# Reading an antibody interface with thioredoxin, swap by swap

Target, thioredoxin: MTSASSGSSTVAVTDDSFSQDVLSSSTPVLVDFWATWCGPCKMVAPVLEEIAGEKAGELTVAKLDVDANPATARDFQVVSIPTLIVFKDGAPVKRIVGAKGKAALLRELNEVL

Starting antibody Fv, with each chain numbered sequentially: VH: EVQLQQSGAELVKPGASVKLSCTASGFTSTYAIYHWVKQRPEQGLEWIGRIDASNGKTKYDPKFQGKATITADTSSNSAYLQLSSLTSEDTAVYYCSRKDFQGTLAYWGQGTLVTVSA VL: DIQMTQSPSSLSASLGGKVTITCKASQDVDFNLAWYQHKPGKGPRLLIHYIIFLQPGIPSRFSGSGSGRDYSFSISNLEPEDIATYYCLQWEDLLTFGGGTKLEIK

Predicted complex (target, then binder):
């Protein structure tokens, strides 16, 4: 599985790619559930780019558009956005609901990385 | 159209209990977190607590521990606020609220006036 | 628990004018701050959430700003329907409303 293309440290995932890109990943994956109409999601996006760059090789940061990919959002009971879920060894191990700043996100992530 | 409809005004005596209801309609999801908020006459808004209707778990402001009990019934899309051992301090309008998909309290009922009078 | 100090407690302004209301939190509330309008006989109305984002249907003359512990809310081009009490709300730790600001238009 290859990392994000140039210009971004995060990768897009879809209903079709989720099992391969997230559940079968050899590194932990933080999945950002978002939508284009979600203002708070856009507030969190640059924070996630920073974290993805800083934790390259330790953590993959993925983004899933819930409008385009409703099956995965439903399967993991995403009932509000932004919601971040950390997947490790194919299982969800952490759920962070709502927009959070970088320090708060790092504290949550360090608990499971 | 989404709506939270609250039960009608209550006139109750000191020492009694009262149970207020809040019924949701028009929502597409049964997964809900309901909040209750108090406003005394000429006073501001105070958060009482919340309930996650999917699992029954509650959280309260410490000021309302022992005074308020929040319950929910997913089959009727309703949440309830019970107030015990009523005093004049409990005379207020009580609002229910439910969060939107972005996690903010966007939906509000019309309020229920509770008057505690000897 | 987080206290919200809202000021002023009341203010009076002219039609077409601009007012600014502030809330100061006792701790950083991250992005978890909203502004509400409340009129007697009705439930509170969410105007702005996550500090700056207007709810659908809310006019752009309402605005929010701030970060950390210091937050501001402004109404420009004041109209008669803006007579109300305004509250900030944080939900970083439990939920706490500011004390409210009663707006009169003279």
């Amino acid at each position: 599985m290859t990392s994000a293309s140039s210009g971004s440290s995060t990768v897009a995932v879809t209903d079709d790619s989720f099992s391969q890109d997230v559940l079968s990943s050899s590194t932990p994956v933080l999945v950002d559930f978002w939508a284009t109409w979600c203002g708070p999601c856009k507030m969190v996006a640059p924070v996630l780019e920073e974290i993805a760059g800083e934790k390259a090789g330790e953590l993959t940061v993925a983004k899933l558009d819930v409008d385009a990919n409703p099956a995965t959002a439903r399967d993991f009971q995403v009932v509000s956005i932004p919601t971040l879920i950390v997947f490790k060894d194919g299982a969800p191990v952490k759920r962070i609901v709502g927009a959070k700043g970088k320090a708060a996100l790092l504290r949550e992530l360090n608990e499971v990385l | 159209e989404v709506q939270l409809q609250q039960s009608g005004a209550e006139l109750v005596k000191p020492g009694a209990s009262v149970k207020l209801s809040c019924t949701a309609s028009g929502f597409t999801s049964t997964y809900a977190i309901y909040h209750w908020v108090k406003q005394r006459p000429e006073q501001g808004l105070e958060w009482i607590g919340r309930i996650d209707a999917s699992n029954g778990k509650t959280k309260y402001d410490p000021k309302f521990q022992g005074k308020a009990t929040i319950t929910a019934d997913t089959s009727s899309n309703s949440a309830y606020l019970q107030l015990s051992s009523l005093t004049s301090e409990d005379t207020a309008v009580y609002y229910c609220s439910r969060k939107d998909f972005q996690g903010t309290l966007a939906y509000w009922g019309q309020g229920t006036l509770v008057t505690v009078s000897a | 628990d987080i206290q919200m100090t809202q000021s002023p407690s009341s203010l009076s302004a002219s039609l077409g004018g601009k007012v600014t209301i502030t809330c100061k939190a006792s701790q950083d509330v991250d992005f978890n701050l909203a502004w509400y309008q409340h009129k007697p006989g009705k439930g509170p109305r969410l105007l702005i959430h996550y500090i700056i984002f207007l709810q659908p249907g809310i006019p752009s003359r309402f605005s929010g700003s701030g970060s950390g512990r210091d937050y501001s809310f402004s109404i420009s081009n004041l109209e008669p329907e803006d007579i109300a009490t305004y509250y900030c709300l944080q939900w970083e730790d439990l939920l706490t409303f500011g004390g409210g600001t009663k707006l009169e238009i003279k």

All structures and binding effects here are computed, and however plausible, none has been measured.

## 1. L:Y50S and L:F53L

The prefixes H: and L: mark the antibody's heavy and light chains; unprefixed residues belong to thioredoxin. The first mutant shrinks two aromatics in CDR-L2. L:Y50 rests against P40 and A99, while L:F53 covers the helical residues G39, P40 and M43.

With both swaps, the modelled complex seems about as tightly bound, so the starting design remains the current lead. Leucine keeps the phenylalanine's partners, but serine only grazes P40 and M43. Elsewhere, H:Q102 gains a hydrogen bond to the G39 backbone and L:H49 meets P40, which may offset the lost ring surface.

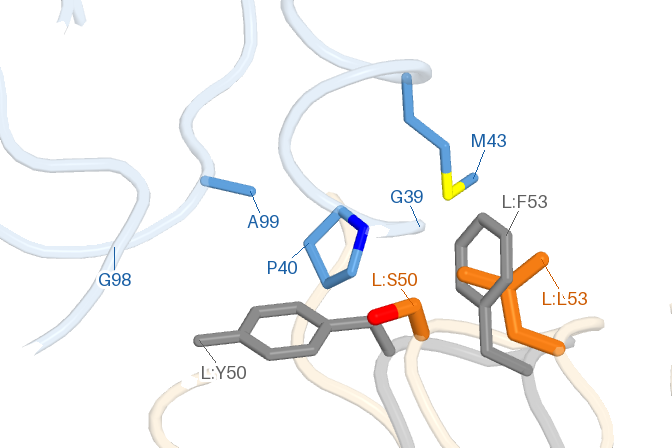
L:Y50S and L:F53L near G39, P40, M43 and A99, with old side chains gray, new ones orange and target residues blue. Throughout, dashed lines are the polar contacts of just the one model drawn; only those that persist from model to model count as bonds in the text.

## 2. L:D30R

L:D30, in CDR-L1, lies against K100 and hydrogen-bonds to the G101 backbone. Arginine lengthens the side chain and reverses its charge.

With L:D30R, the binder is expected to bind far less tightly, and the swap is dropped. The mutant cannot be placed reliably on the target. Arginine probably fails to replace aspartate as a hydrogen-bond acceptor, and it brings positive charge toward K100.

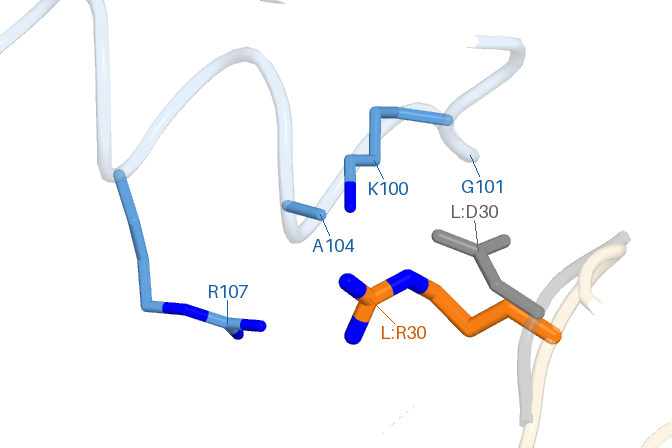
L:D30R laid onto the earlier design's pose, near K100, G101, A104 and R107.

## 3. H:F101W

H:F101, in CDR-H3, contacts W37, V79, S80 and I81, and its backbone hydrogen-bonds to that of I81. Tryptophan offers a larger ring system.

Summary for H:F101W: a predicted setback, so phenylalanine stays. The resulting pose is uncertain. One possibility is that the bulkier indole cannot fit while the two backbones stay close enough to pair.

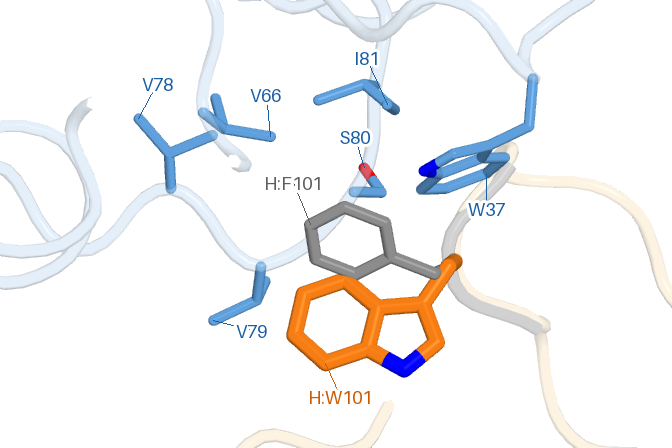
H:F101W beside W37, V79, S80 and I81.

## 4. L:E92D

L:E92, in CDR-L3, forms a salt bridge with K100. Aspartate has the same charge and one fewer methylene.

With L:E92D, the predicted complex seems about as tightly bound, and the current lead keeps glutamate. The salt bridge survives, presumably because the flexible lysine can reach either acid.

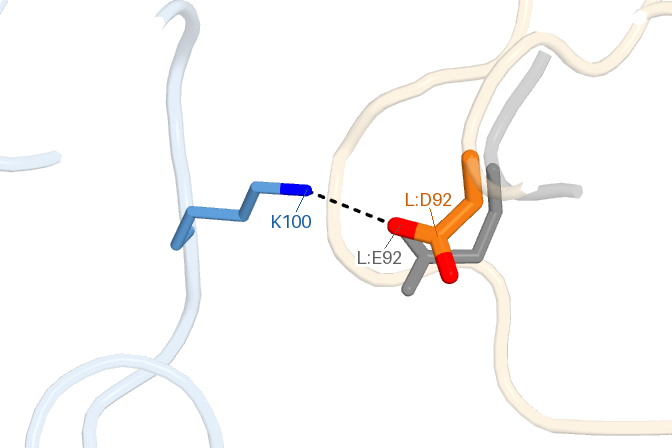
L:E92D beside K100.

## 5. L:F53M

This mutant replaces the ring over G39, P40 and M43 with methionine, which is also hydrophobic but unbranched and flexible.

With L:F53M, the binder is expected to bind less tightly, so the swap is set aside. No dependable pose emerges. Since leucine was tolerated alongside L:Y50S, a ring may be optional, but this patch may prefer a firmer shape than methionine offers.

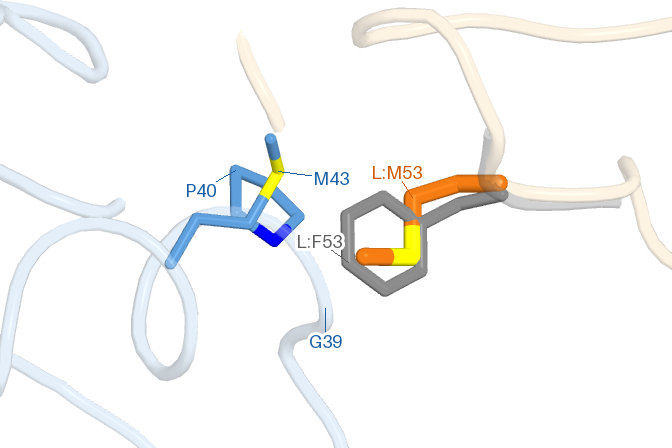
L:F53M beside G39, P40 and M43.

## 6. L:F31V

L:F31, in CDR-L1, touches M43, A99 and K100. Valine is a much smaller, branched hydrophobe.

Summary for L:F31V: a predicted improvement, and this mutant becomes the current lead. Valine keeps the same partners, and the framework residue L:H49 now touches P40. The ring may have been bulkier than the site needs, with valine letting the light chain settle more comfortably.

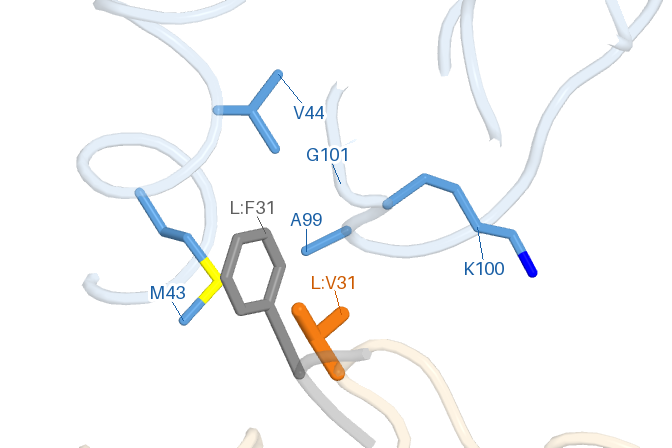
L:F31V beside M43, A99 and K100.

## 7. L:D30H

Here the aspartate that touches K100 and bonds to the G101 backbone becomes histidine, a mostly neutral polar ring.

With L:D30H, the modelled complex seems far more loosely bound, and aspartate stays. The binding geometry is unresolved. Histidine and arginine both remove the negative charge and add bulk, suggesting that a short acid suits the space beside K100.

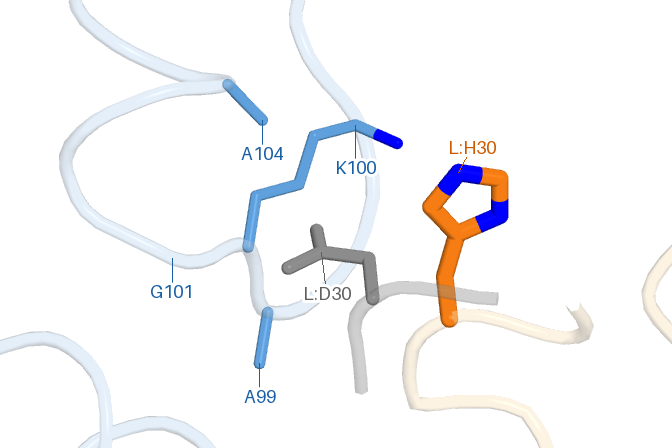
L:D30H near A99, K100, G101 and A104.

## 8. H:Y31R

H:Y31, in CDR-H1, leans on V79 in a target loop. Arginine trades its ring for a long, charged chain.

With H:Y31R, the binder is expected to bind far less tightly, so the current lead stands. There is no trustworthy pose to inspect, but a strongly hydrated guanidinium is probably a poor substitute for an aromatic face against valine.

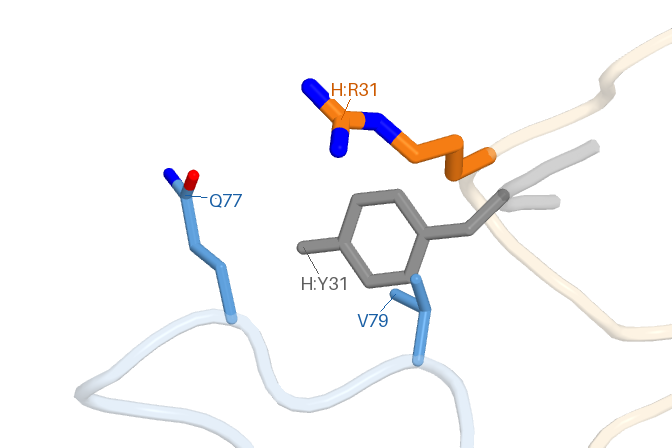
H:Y31R near Q77 and V79.

## 9. L:Y50R

The tyrosine that rests against P40 and A99 now becomes arginine.

Summary for L:Y50R: a large predicted setback, and tyrosine is retained. The mutant's placement is uncertain. Serine was tolerated here alongside L:F53L, so losing the ring is unlikely to be the whole explanation. Fitting a long, charged side chain among nonpolar neighbors is the likelier cost.

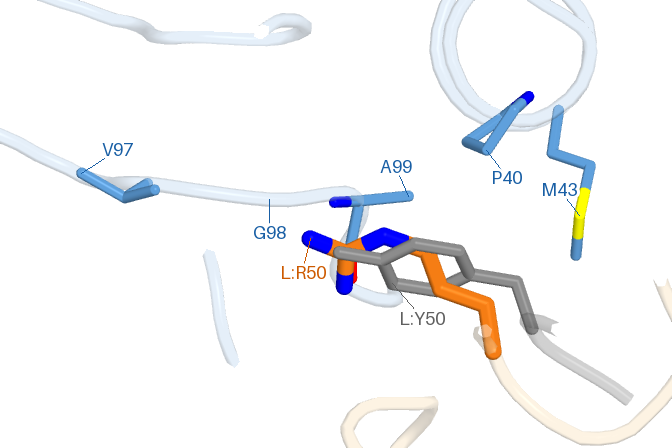
L:Y50R near P40, M43 and A99.

## 10. H:Q102M and L:F53M

In the current lead, H:Q102 of CDR-H3 touches W37, C38 and P40, while L:F53 covers G39, P40 and M43. Both become methionine.

With this pair, the predicted complex seems more loosely bound, and neither swap is kept. The model offers no reliable arrangement of the partners. L:F53M was already unfavorable alone and could account for the result, so the effect of H:Q102M remains unknown.

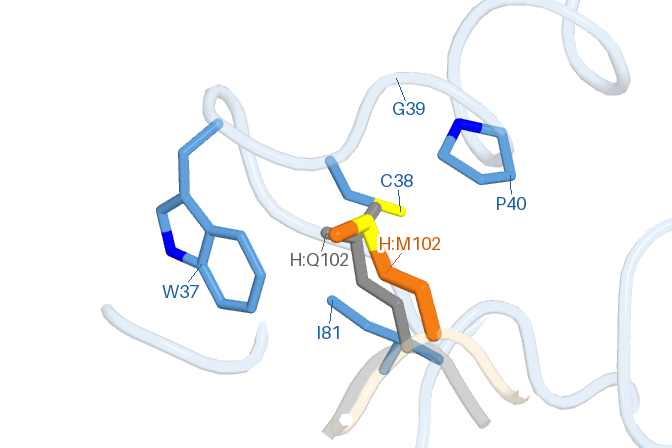
H:Q102M beside W37, C38, G39 and P40.

## 11. L:F53Y

This swap adds just a hydroxyl to the ring lying over G39, P40 and M43.

With L:F53Y, the binder is expected to bind far less tightly, so phenylalanine stays. Without a credible pose, the cause is open: the hydroxyl may crowd the helix or lose water without finding a hydrogen-bond partner. Even a conservative swap can be costly.

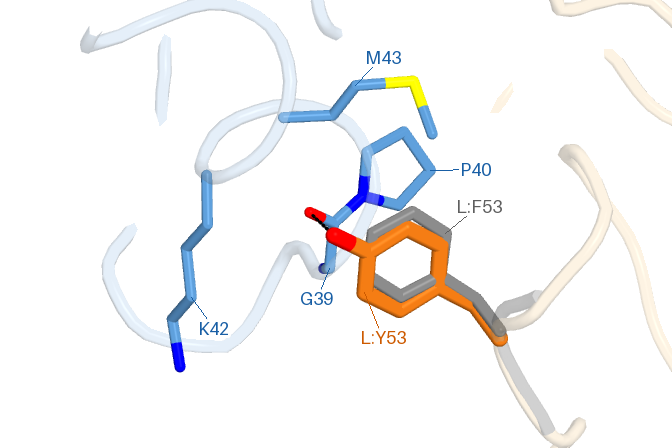
L:F53Y near G39, P40, K42 and M43.

## 12. H:F101K and L:N32R

H:F101 contacts W37, V79, S80 and I81 and pairs with the I81 backbone. L:N32, in CDR-L1, only brushes A99 and K100. Both become positively charged.

Summary for H:F101K with L:N32R: a predicted improvement, and both swaps enter the current lead. H:K101 loses the ring's contacts but keeps the backbone hydrogen bond. L:R32 hydrogen-bonds to the backbones of V97 and A99 and lies against K100, despite their like charges. Arginine is a good donor to backbone carbonyls, so these bonds may outweigh the repulsion. Neither swap is tested alone, however, so the credit cannot be assigned.

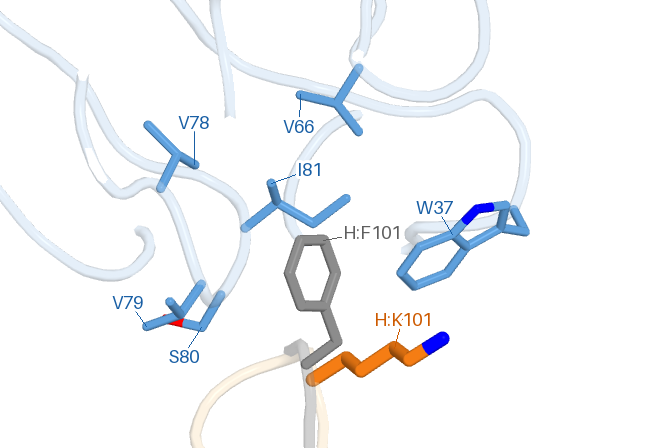
H:F101K beside W37, V79, S80 and I81.

## 13. H:K99E

H:K99, in CDR-H3, has no persistent contact with thioredoxin. Glutamate reverses its charge.

With H:K99E, the modelled complex seems more tightly bound, and the swap joins the current lead. Glutamate makes no lasting target contact either, so contacts do not explain the gain. An effect on loop shape or charge balance is possible.

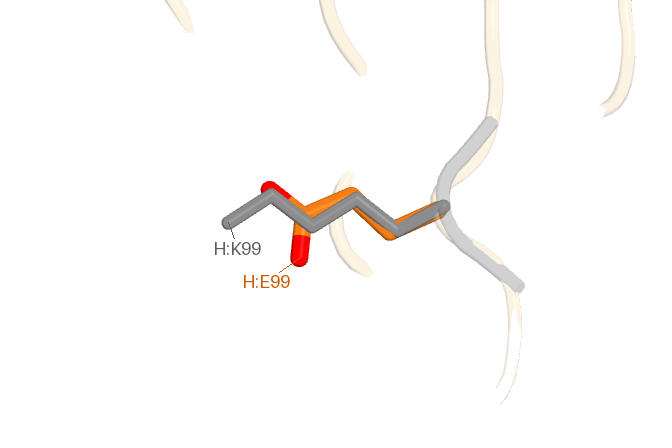
H:K99E, with no target residue close enough to be drawn.

## 14. L:D30Q and L:R32A

L:D30 bonds to the G101 backbone, L:R32 bonds to those of V97 and A99, and both touch K100. This mutant makes the first a neutral amide and cuts the second to a methyl group.

With these swaps, the binder is expected to bind far less tightly, and both are discarded. No convincing pose is found. Alanine cannot make arginine's side-chain hydrogen bonds, and glutamine lacks aspartate's charge, so either change or both could be responsible.

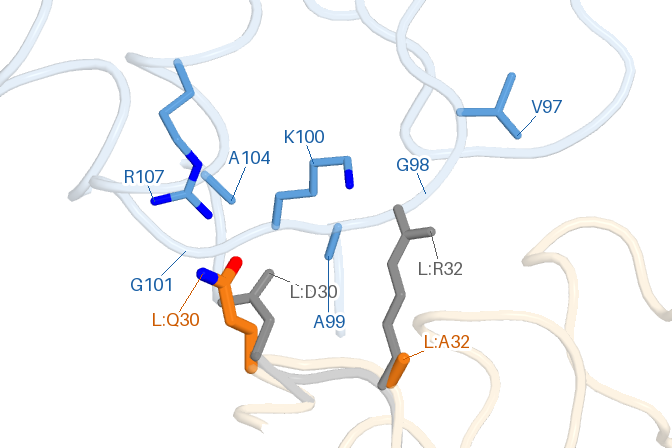
L:D30Q and L:R32A laid onto the earlier design's pose, near V97, A99, K100 and G101.

## 15. H:K101V

In the current lead, H:K101 touches W37 and keeps its backbone hydrogen bond with I81. Valine is shorter and uncharged.

Summary for H:K101V: a predicted improvement, making this mutant the current lead. Both interactions persist, and L:Y50 gains contact with M43. A compact hydrophobe probably suits W37 better than lysine does, and valine's branching may favor a backbone shape that pairs with I81.

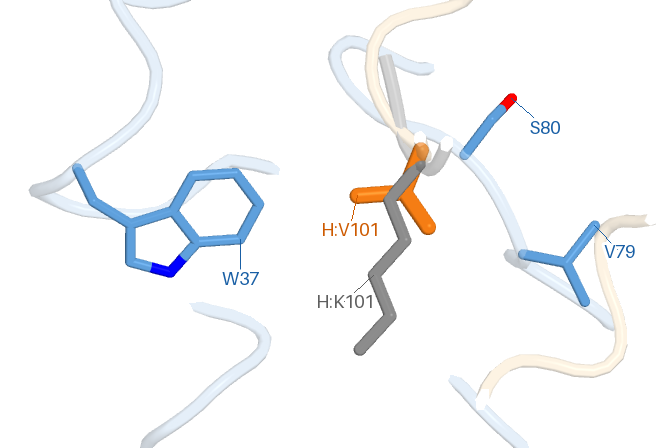
H:K101V near W37, V79 and S80.

## What thioredoxin wants from a binder

The best design overall carries L:F31V, L:N32R, H:K99E and H:F101V. It has a confidently modelled interface and is predicted to bind far more tightly than the starting antibody.

Final sequences: VH: EVQLQQSGAELVKPGASVKLSCTASGFTSTYAIYHWVKQRPEQGLEWIGRIDASNGKTKYDPKFQGKATITADTSSNSAYLQLSSLTSEDTAVYYCSREDVQGTLAYWGQGTLVTVSA VL: DIQMTQSPSSLSASLGGKVTITCKASQDVDVRLAWYQHKPGKGPRLLIHYIIFLQPGIPSRFSGSGSGRDYSFSISNLEPEDIATYYCLQWEDLLTFGGGTKLEIK

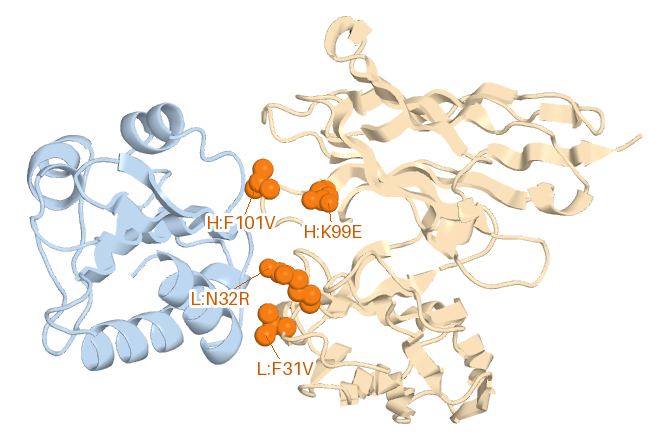
The whole final complex, with thioredoxin pale blue, the antibody pale orange and side chains that differ from the start as orange spheres.

Along V97 to G101, the predictions favor hydrogen bonds to the target backbone, supplied by the short acid L:D30, the long donor L:R32 and L:Y50, which bonds to A99 in the final model. K100 takes either glutamate or aspartate at L:92 as a salt-bridge partner.

Around P40 and M43, they favor well-fitted, uncharged side chains: valine at L:31, tyrosine at L:50 and phenylalanine at L:53, although serine and leucine are tolerated together at the latter two. On the heavy chain, they favor a compact hydrophobe at H:101 that touches W37 and preserves the backbone bond to I81. H:Q102 stays against W37, C38 and P40, and the ring of H:Y31 against V79 and S80. Glutamate is preferred to lysine at H:99, for reasons the contacts do not reveal.

The predictions argue against replacing L:D30, and against arginine at H:31 or L:50, tryptophan at H:101, and methionine or tyrosine at L:53.